# Interface Mutations in a Minibinder Against an OsmC Family Peroxiredoxin

The target was an OsmC family peroxiredoxin from Hymenobacter, and the sequence used may represent a single domain.

Target sequence: MKHTLLTFDTDTMQGKVRNTLMGPEYGYTHVVGTSEEDMAVSLPINVVAHLTKSPEQALTDVKAVCQTLNISLKKCAILEVTEALTLSA

Starting minibinder, 71 residues: SEEEEEVRRELRLLMSLKKALQILPPVKLARIEFENPLFPPVAERYREFQKEWEAQGRTIIFVDTIEDENQ

The site centred on a target strand running from K74 to V81, with lysines at one end, a hydrophobic middle (A77, I78, L79) and the acidic E80 beyond. Target T7, F8 and D9 lay nearby, as did a helix bearing P55, L59 and K63. The starting binder rested its first helix on this surface and paired its first strand with the target's. All structures and effects reported here were computed by a structure prediction model, and real binding may differ.

Each candidate was made from, and compared with, the best design so far, termed the working design. Mutations always refer to the binder.

## 1. E6R

E6R, in the first helix, was expected to leave affinity essentially unchanged and was not retained. A salt bridge with target K75 gave way to neighbouring positive charges. New contacts may have compensated, including hydrogen bonds from the backbone of binder N36 and P37 to the same lysine.

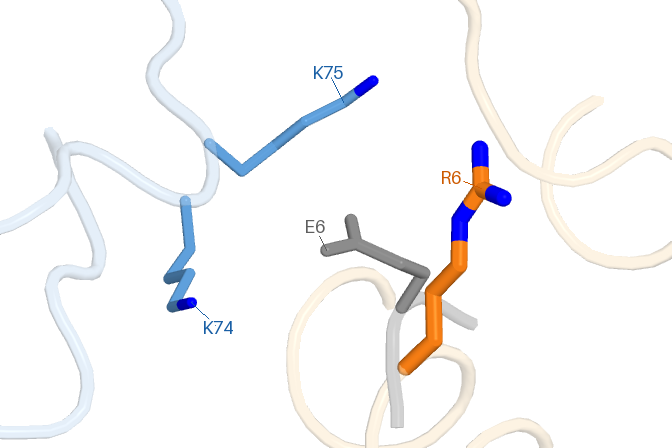
E6R beside target K74 and K75, with the old side chain gray, the new one orange and target residues blue. In every panel, a dashed line is a polar contact in that particular model; a bond that most other predictions lack is treated as absent in the text.

## 2. P26A+E33I

P26A+E33I was expected to enhance affinity greatly and became the working design. Loop position 26 made no stable target contact as either residue. On the first strand, E33 had sat close to the acidic target residues E56 and E80. Isoleucine removed that charge, preserved the packing on target P55 and the backbone hydrogen bond with I78, and added packing against I78. Relief of repulsion plausibly contributed, although the mutations were not tested separately.

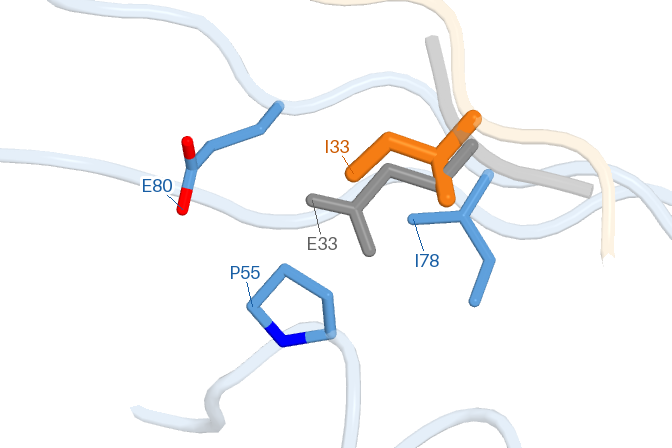
E33I with target P55, I78 and E80.

## 3. L17H

A large reduction in affinity was expected from L17H, which was discarded. From the first helix, the leucine had packed against target T7, A77 and L79. With histidine, the binder could not be placed reliably, suggesting that this largely hydrophobic patch accommodated a polar ring poorly.

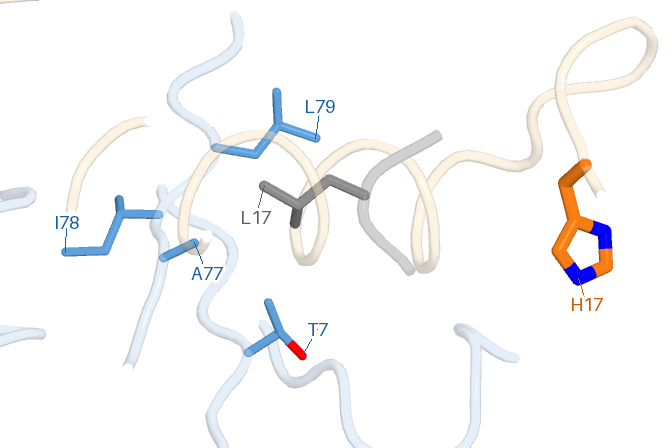
L17H laid onto the earlier design's pose, with target T7, A77, I78 and L79.

## 4. R9E

The charge reversal R9E was expected to enhance affinity and was carried forward. This first-helix arginine had formed salt bridges with target D9 and D11 while lying against the positive K74. Glutamate bridged to K74 instead, at the price of a like charge near D9. Pairing with the lysine may have been the better trade, though binder L24, A26 and A30 also gained packing farther along the interface.

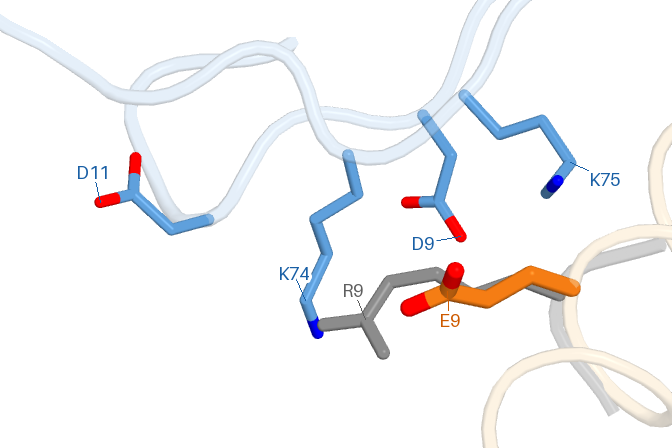
R9E among target D9, D11, K74 and K75.

## 5. S16N+V27I+I66F

Together, S16N+V27I+I66F were expected to enhance affinity, and all three entered the working design. In the first helix, S16 had only grazed the target, whereas asparagine packed against target T7 and hydrogen-bonded to it. Loop residue 27 still touched target V81. In another loop, F66 kept contact with target P55 and L59 and exchanged E56 for I78, a more suitable partner for an aromatic ring. No single mutation could be credited.

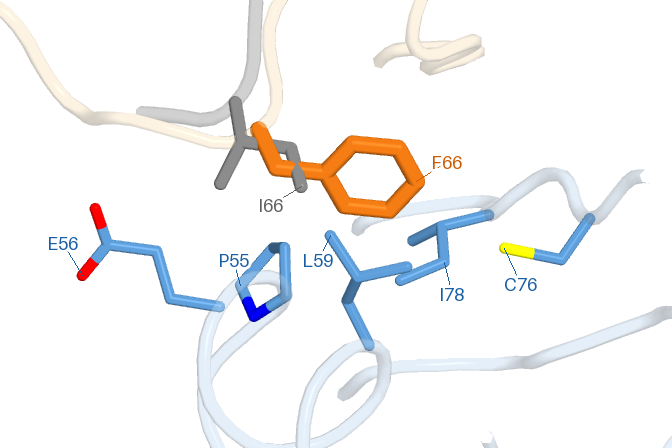
I66F with target P55, E56, L59, C76 and I78.

## 6. E54R

E54R, in the second helix, was expected to reduce affinity and was set aside. Neither residue touched the target consistently. Elsewhere, binder L17 lost packing on target A77 and binder I33 on target I78, but direct contacts did not explain the result.

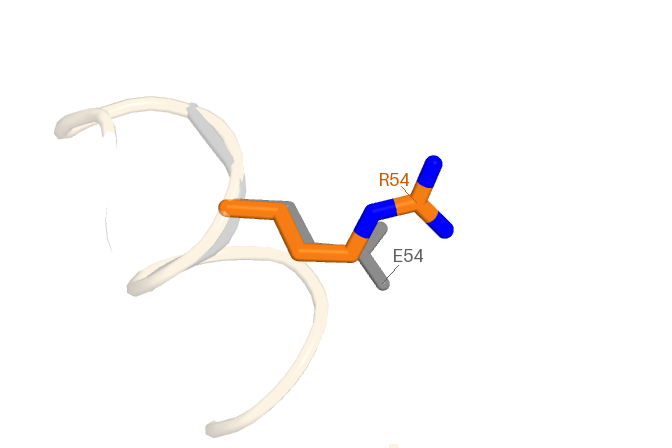
E54R, with no target residue near enough to be drawn.

## 7. A30Q

With A30Q, affinity was expected to fall sharply, so alanine stayed. This first-strand residue had packed against target L79. Glutamine instead contacted and hydrogen-bonded to target E80 and T82, while binder L13, N16 and L24 each lost some packing. The longer side chain may have shifted the binder, at a cost its new hydrogen bonds did not repay.

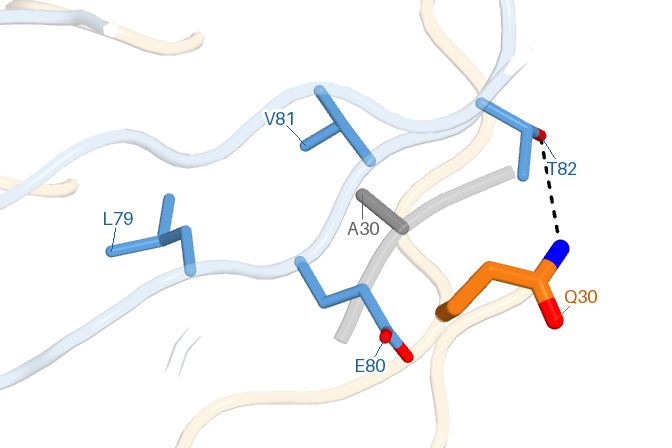
A30Q alongside target L79, E80, V81 and T82.

## 8. E10Q+E35S+N36D

The candidate E10Q+E35S+N36D was expected to reduce affinity and was not kept. Helix residue 10 lost its salt bridge with target K75, while loop residue 36 gained one in place of a hydrogen bond. At position 35, serine gave up packing on target L59 and a salt bridge with K63, and hydrogen-bonded to the backbone of target C76. Any of these exchanges could have contributed.

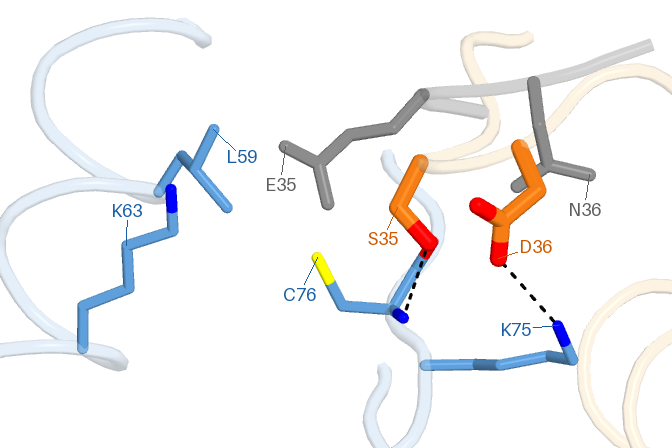
E35S and N36D with target L59, K63, K75 and C76.

## 9. E5P+E6D+I32A

E5P+E6D+I32A was expected to reduce affinity severely and was rejected. Binder E5 and E6 had formed salt bridges with target K74 and K75, respectively, while strand residue I32 only brushed target I78 and L79. No dependable binding geometry emerged. Proline may have disturbed the helix, or alanine may have weakened the binder's own packing.

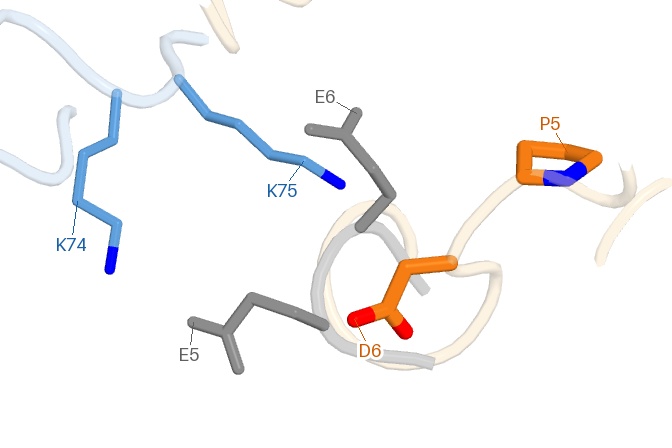
E5P and E6D near target K74 and K75.

## 10. I23K+E35S

Reduced affinity was expected for I23K+E35S, leaving the working design unchanged. At the end of the first helix, I23 had rested on target L43; lysine instead reached V41 and the backbone of S42, bringing charge to a rather hydrophobic loop. Binder S35 again traded target L59 and K63 for C76, so the lysine's own effect remained uncertain.

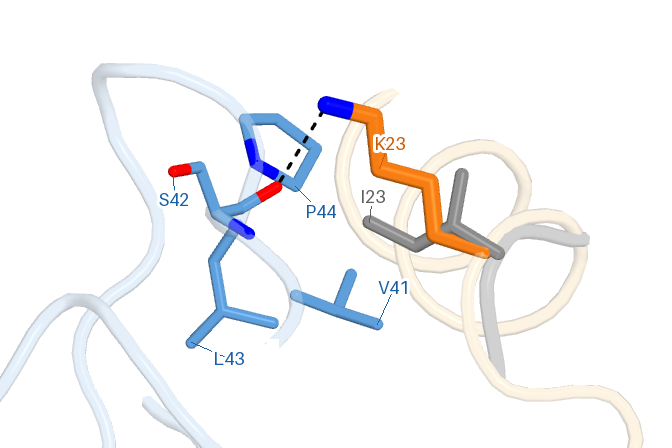
I23K beside target V41, S42, L43 and P44.

## 11. E6A+E35S

The pair E6A+E35S was expected to reduce affinity and was dropped. Alanine could not maintain the salt bridge with target K75, and binder E5 also lost its bridge with target K74. Serine repeated its switch to target C76. The earlier tolerance of E6R pointed tentatively to position 35 as the more sensitive one.

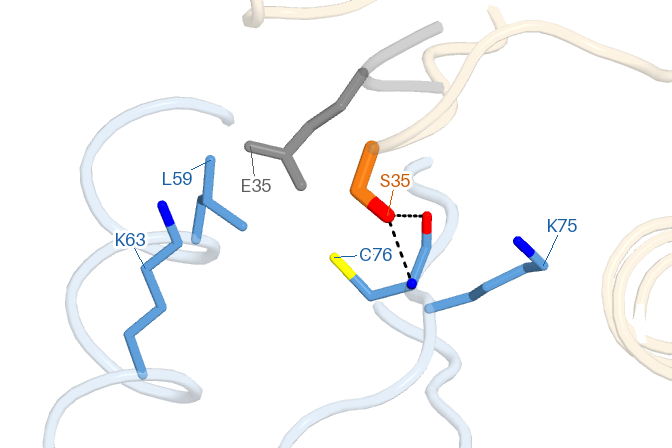
E35S with target L59, K63, K75 and C76.

## 12. L17S+I32S

For L17S+I32S, the expected reduction in affinity was large, and neither mutation was adopted. Binder L17 had packed across target T7, A77, I78 and L79, with binder I32 making only marginal contact. The candidate had no reliable placement. This agreed with L17H in suggesting a need for hydrophobic bulk at position 17, although I32S may also have mattered.

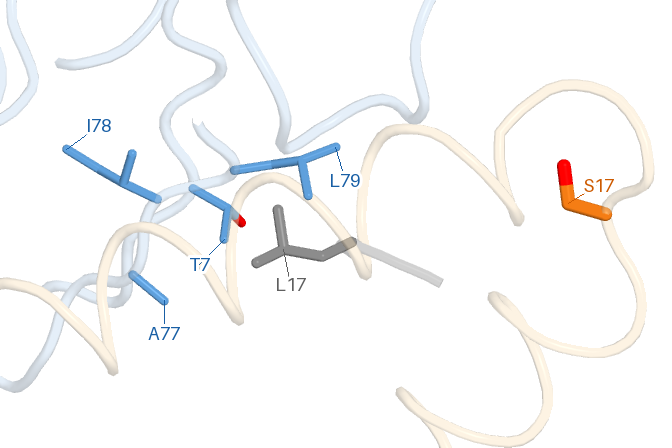
L17S laid onto the earlier design's pose, with target T7, A77, I78 and L79.

## 13. E35S+T65S

E35S+T65S was expected to reduce affinity and went no further. Loop position 65 had no persistent target contact before or after. Serine 35 once more bonded to the backbone of target C76 at the expense of L59 and K63. Every candidate containing E35S had fared worse, which implicated that exchange without isolating it.

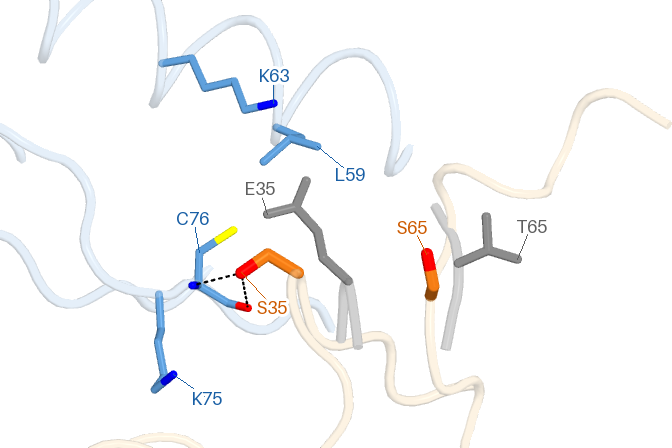
E35S and T65S, with target L59, K63, K75 and C76.

## 14. E35I

On its own, E35I was expected to reduce affinity, and glutamate was retained. Isoleucine preserved packing on target L59 and added C76, but could not pair with K63. Since both serine and isoleucine lost this salt bridge, the negative charge appeared to be what mattered at position 35.

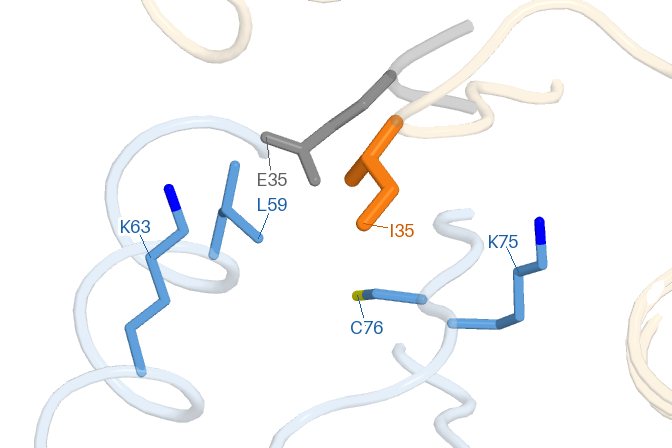
E35I among target L59, K63, K75 and C76.

## 15. A20F+I60P+F66Y

A20F+I60P+F66Y was expected to reduce affinity greatly and was discarded. In the first helix, F20 extended alanine's contact with target P44 to L5, L43 and L79, but binder N16 lost its hydrogen bond to target T7. Binder Y66 hydrogen-bonded to the backbone of target P55. Position 60 lost a faint contact with target L79, and proline may have disrupted the binder's second strand. Crowding by F20 was another possible cause.

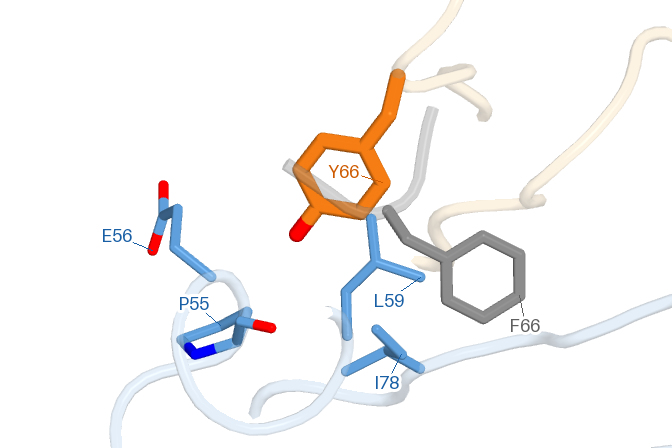
F66Y with target P55, E56, L59 and I78, the old binder laid onto the new pose.

## 16. E9D+F34E

A steep reduction in affinity was expected with E9D+F34E, which was not carried forward. Binder E9 had bridged to target K74, and strand residue F34 had lain against target K75 and A77. The new complex was too uncertain to interpret. Aspartate's shorter reach and the replacement of an aromatic ring by a charge were both plausible liabilities.

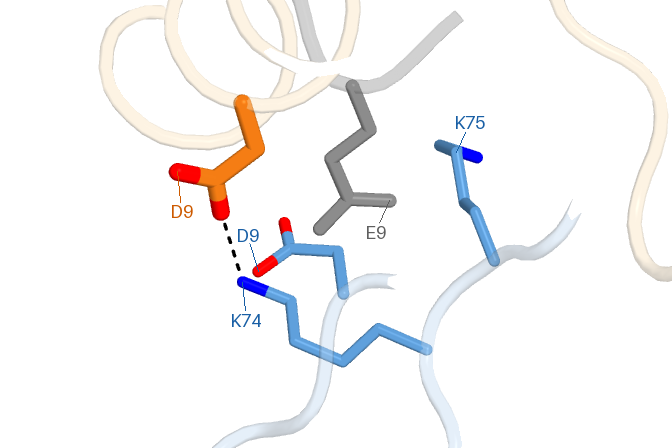
E9D near target D9, K74 and K75.

## 17. K28Y+L29I+R31Y

The combination K28Y+L29I+R31Y was expected to reduce affinity sharply and was rejected. Loop residue K28 had scarcely touched target E83, but binder L29 and R31 had made backbone hydrogen bonds with target T82 and E80, respectively. The candidate could not be positioned with confidence. Tyrosine could not replace the salt bridge from R31 to E80, which offered one possible explanation.

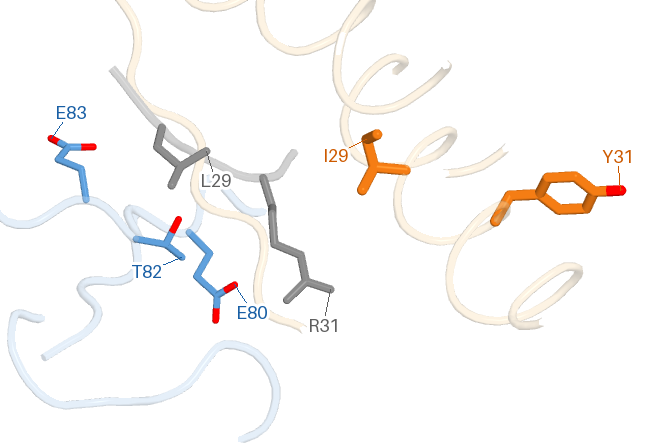
L29I and R31Y laid onto the earlier design's pose, with target E80, T82 and E83.

## 18. A30S

A30S was expected to reduce affinity greatly, and the working design stood. Alanine's packing on target L79 dwindled to slight contact with L79 and E80, while binder L17, L24 and A26 each lost some packing. Because serine, like glutamine, was poorly tolerated, polarity probably mattered here and size alone seemed an insufficient explanation.

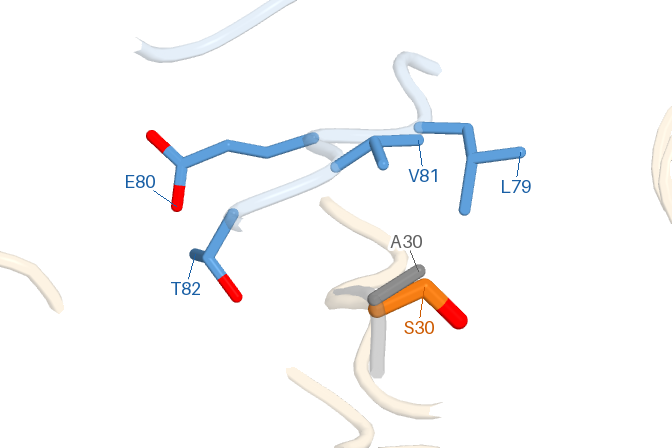
A30S alongside target L79, E80, V81 and T82.

## The final design and the target's preferences

The best design was candidate 5, which carried R9E+S16N+P26A+V27I+E33I+I66F. Its interface was confidently predicted, and its expected affinity was far higher than that of the starting design.

Final sequence: SEEEEEVREELRLLMNLKKALQILPAIKLARIIFENPLFPPVAERYREFQKEWEAQGRTIIFVDTFEDENQ

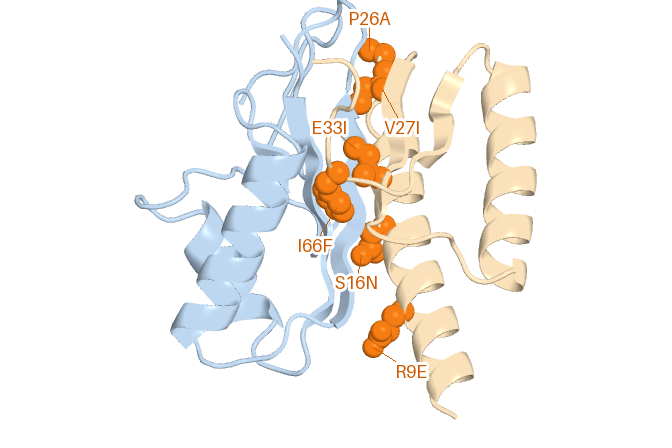
The final complex, with the target pale blue, the binder pale orange and side chains that differ from the start as orange spheres.

The predictions favored a hydrophobic centre. Binder L13 and L17 covered the region around target T7 and A77, a small nonpolar A30 fitted against target L79, and binder F34 lay on target K75 and A77. Nonpolar I33 and F66 near target P55 and I78, and a hydrogen-bonding N16 at target T7, each arrived within a favorable combination. Backbone pairing through binder residues 29, 31 and 33 aligned the strands.

Around this centre, the favored design matched charges: binder E9 with target K74, binder E35 with target K63, and binder R31 with target E80. The charge at binder position 6 appeared less important. The predictions disfavored polar residues at binder positions 17 and 30, loss of the glutamate at 35 and, for unclear reasons, arginine at 54. Less conclusively, they argued against shrinking I32, charging position 34 or placing proline in a helix or strand. Added hydrogen bonds did not appear to make up for the loss of well-fitted packing or of the salt bridge to target K63.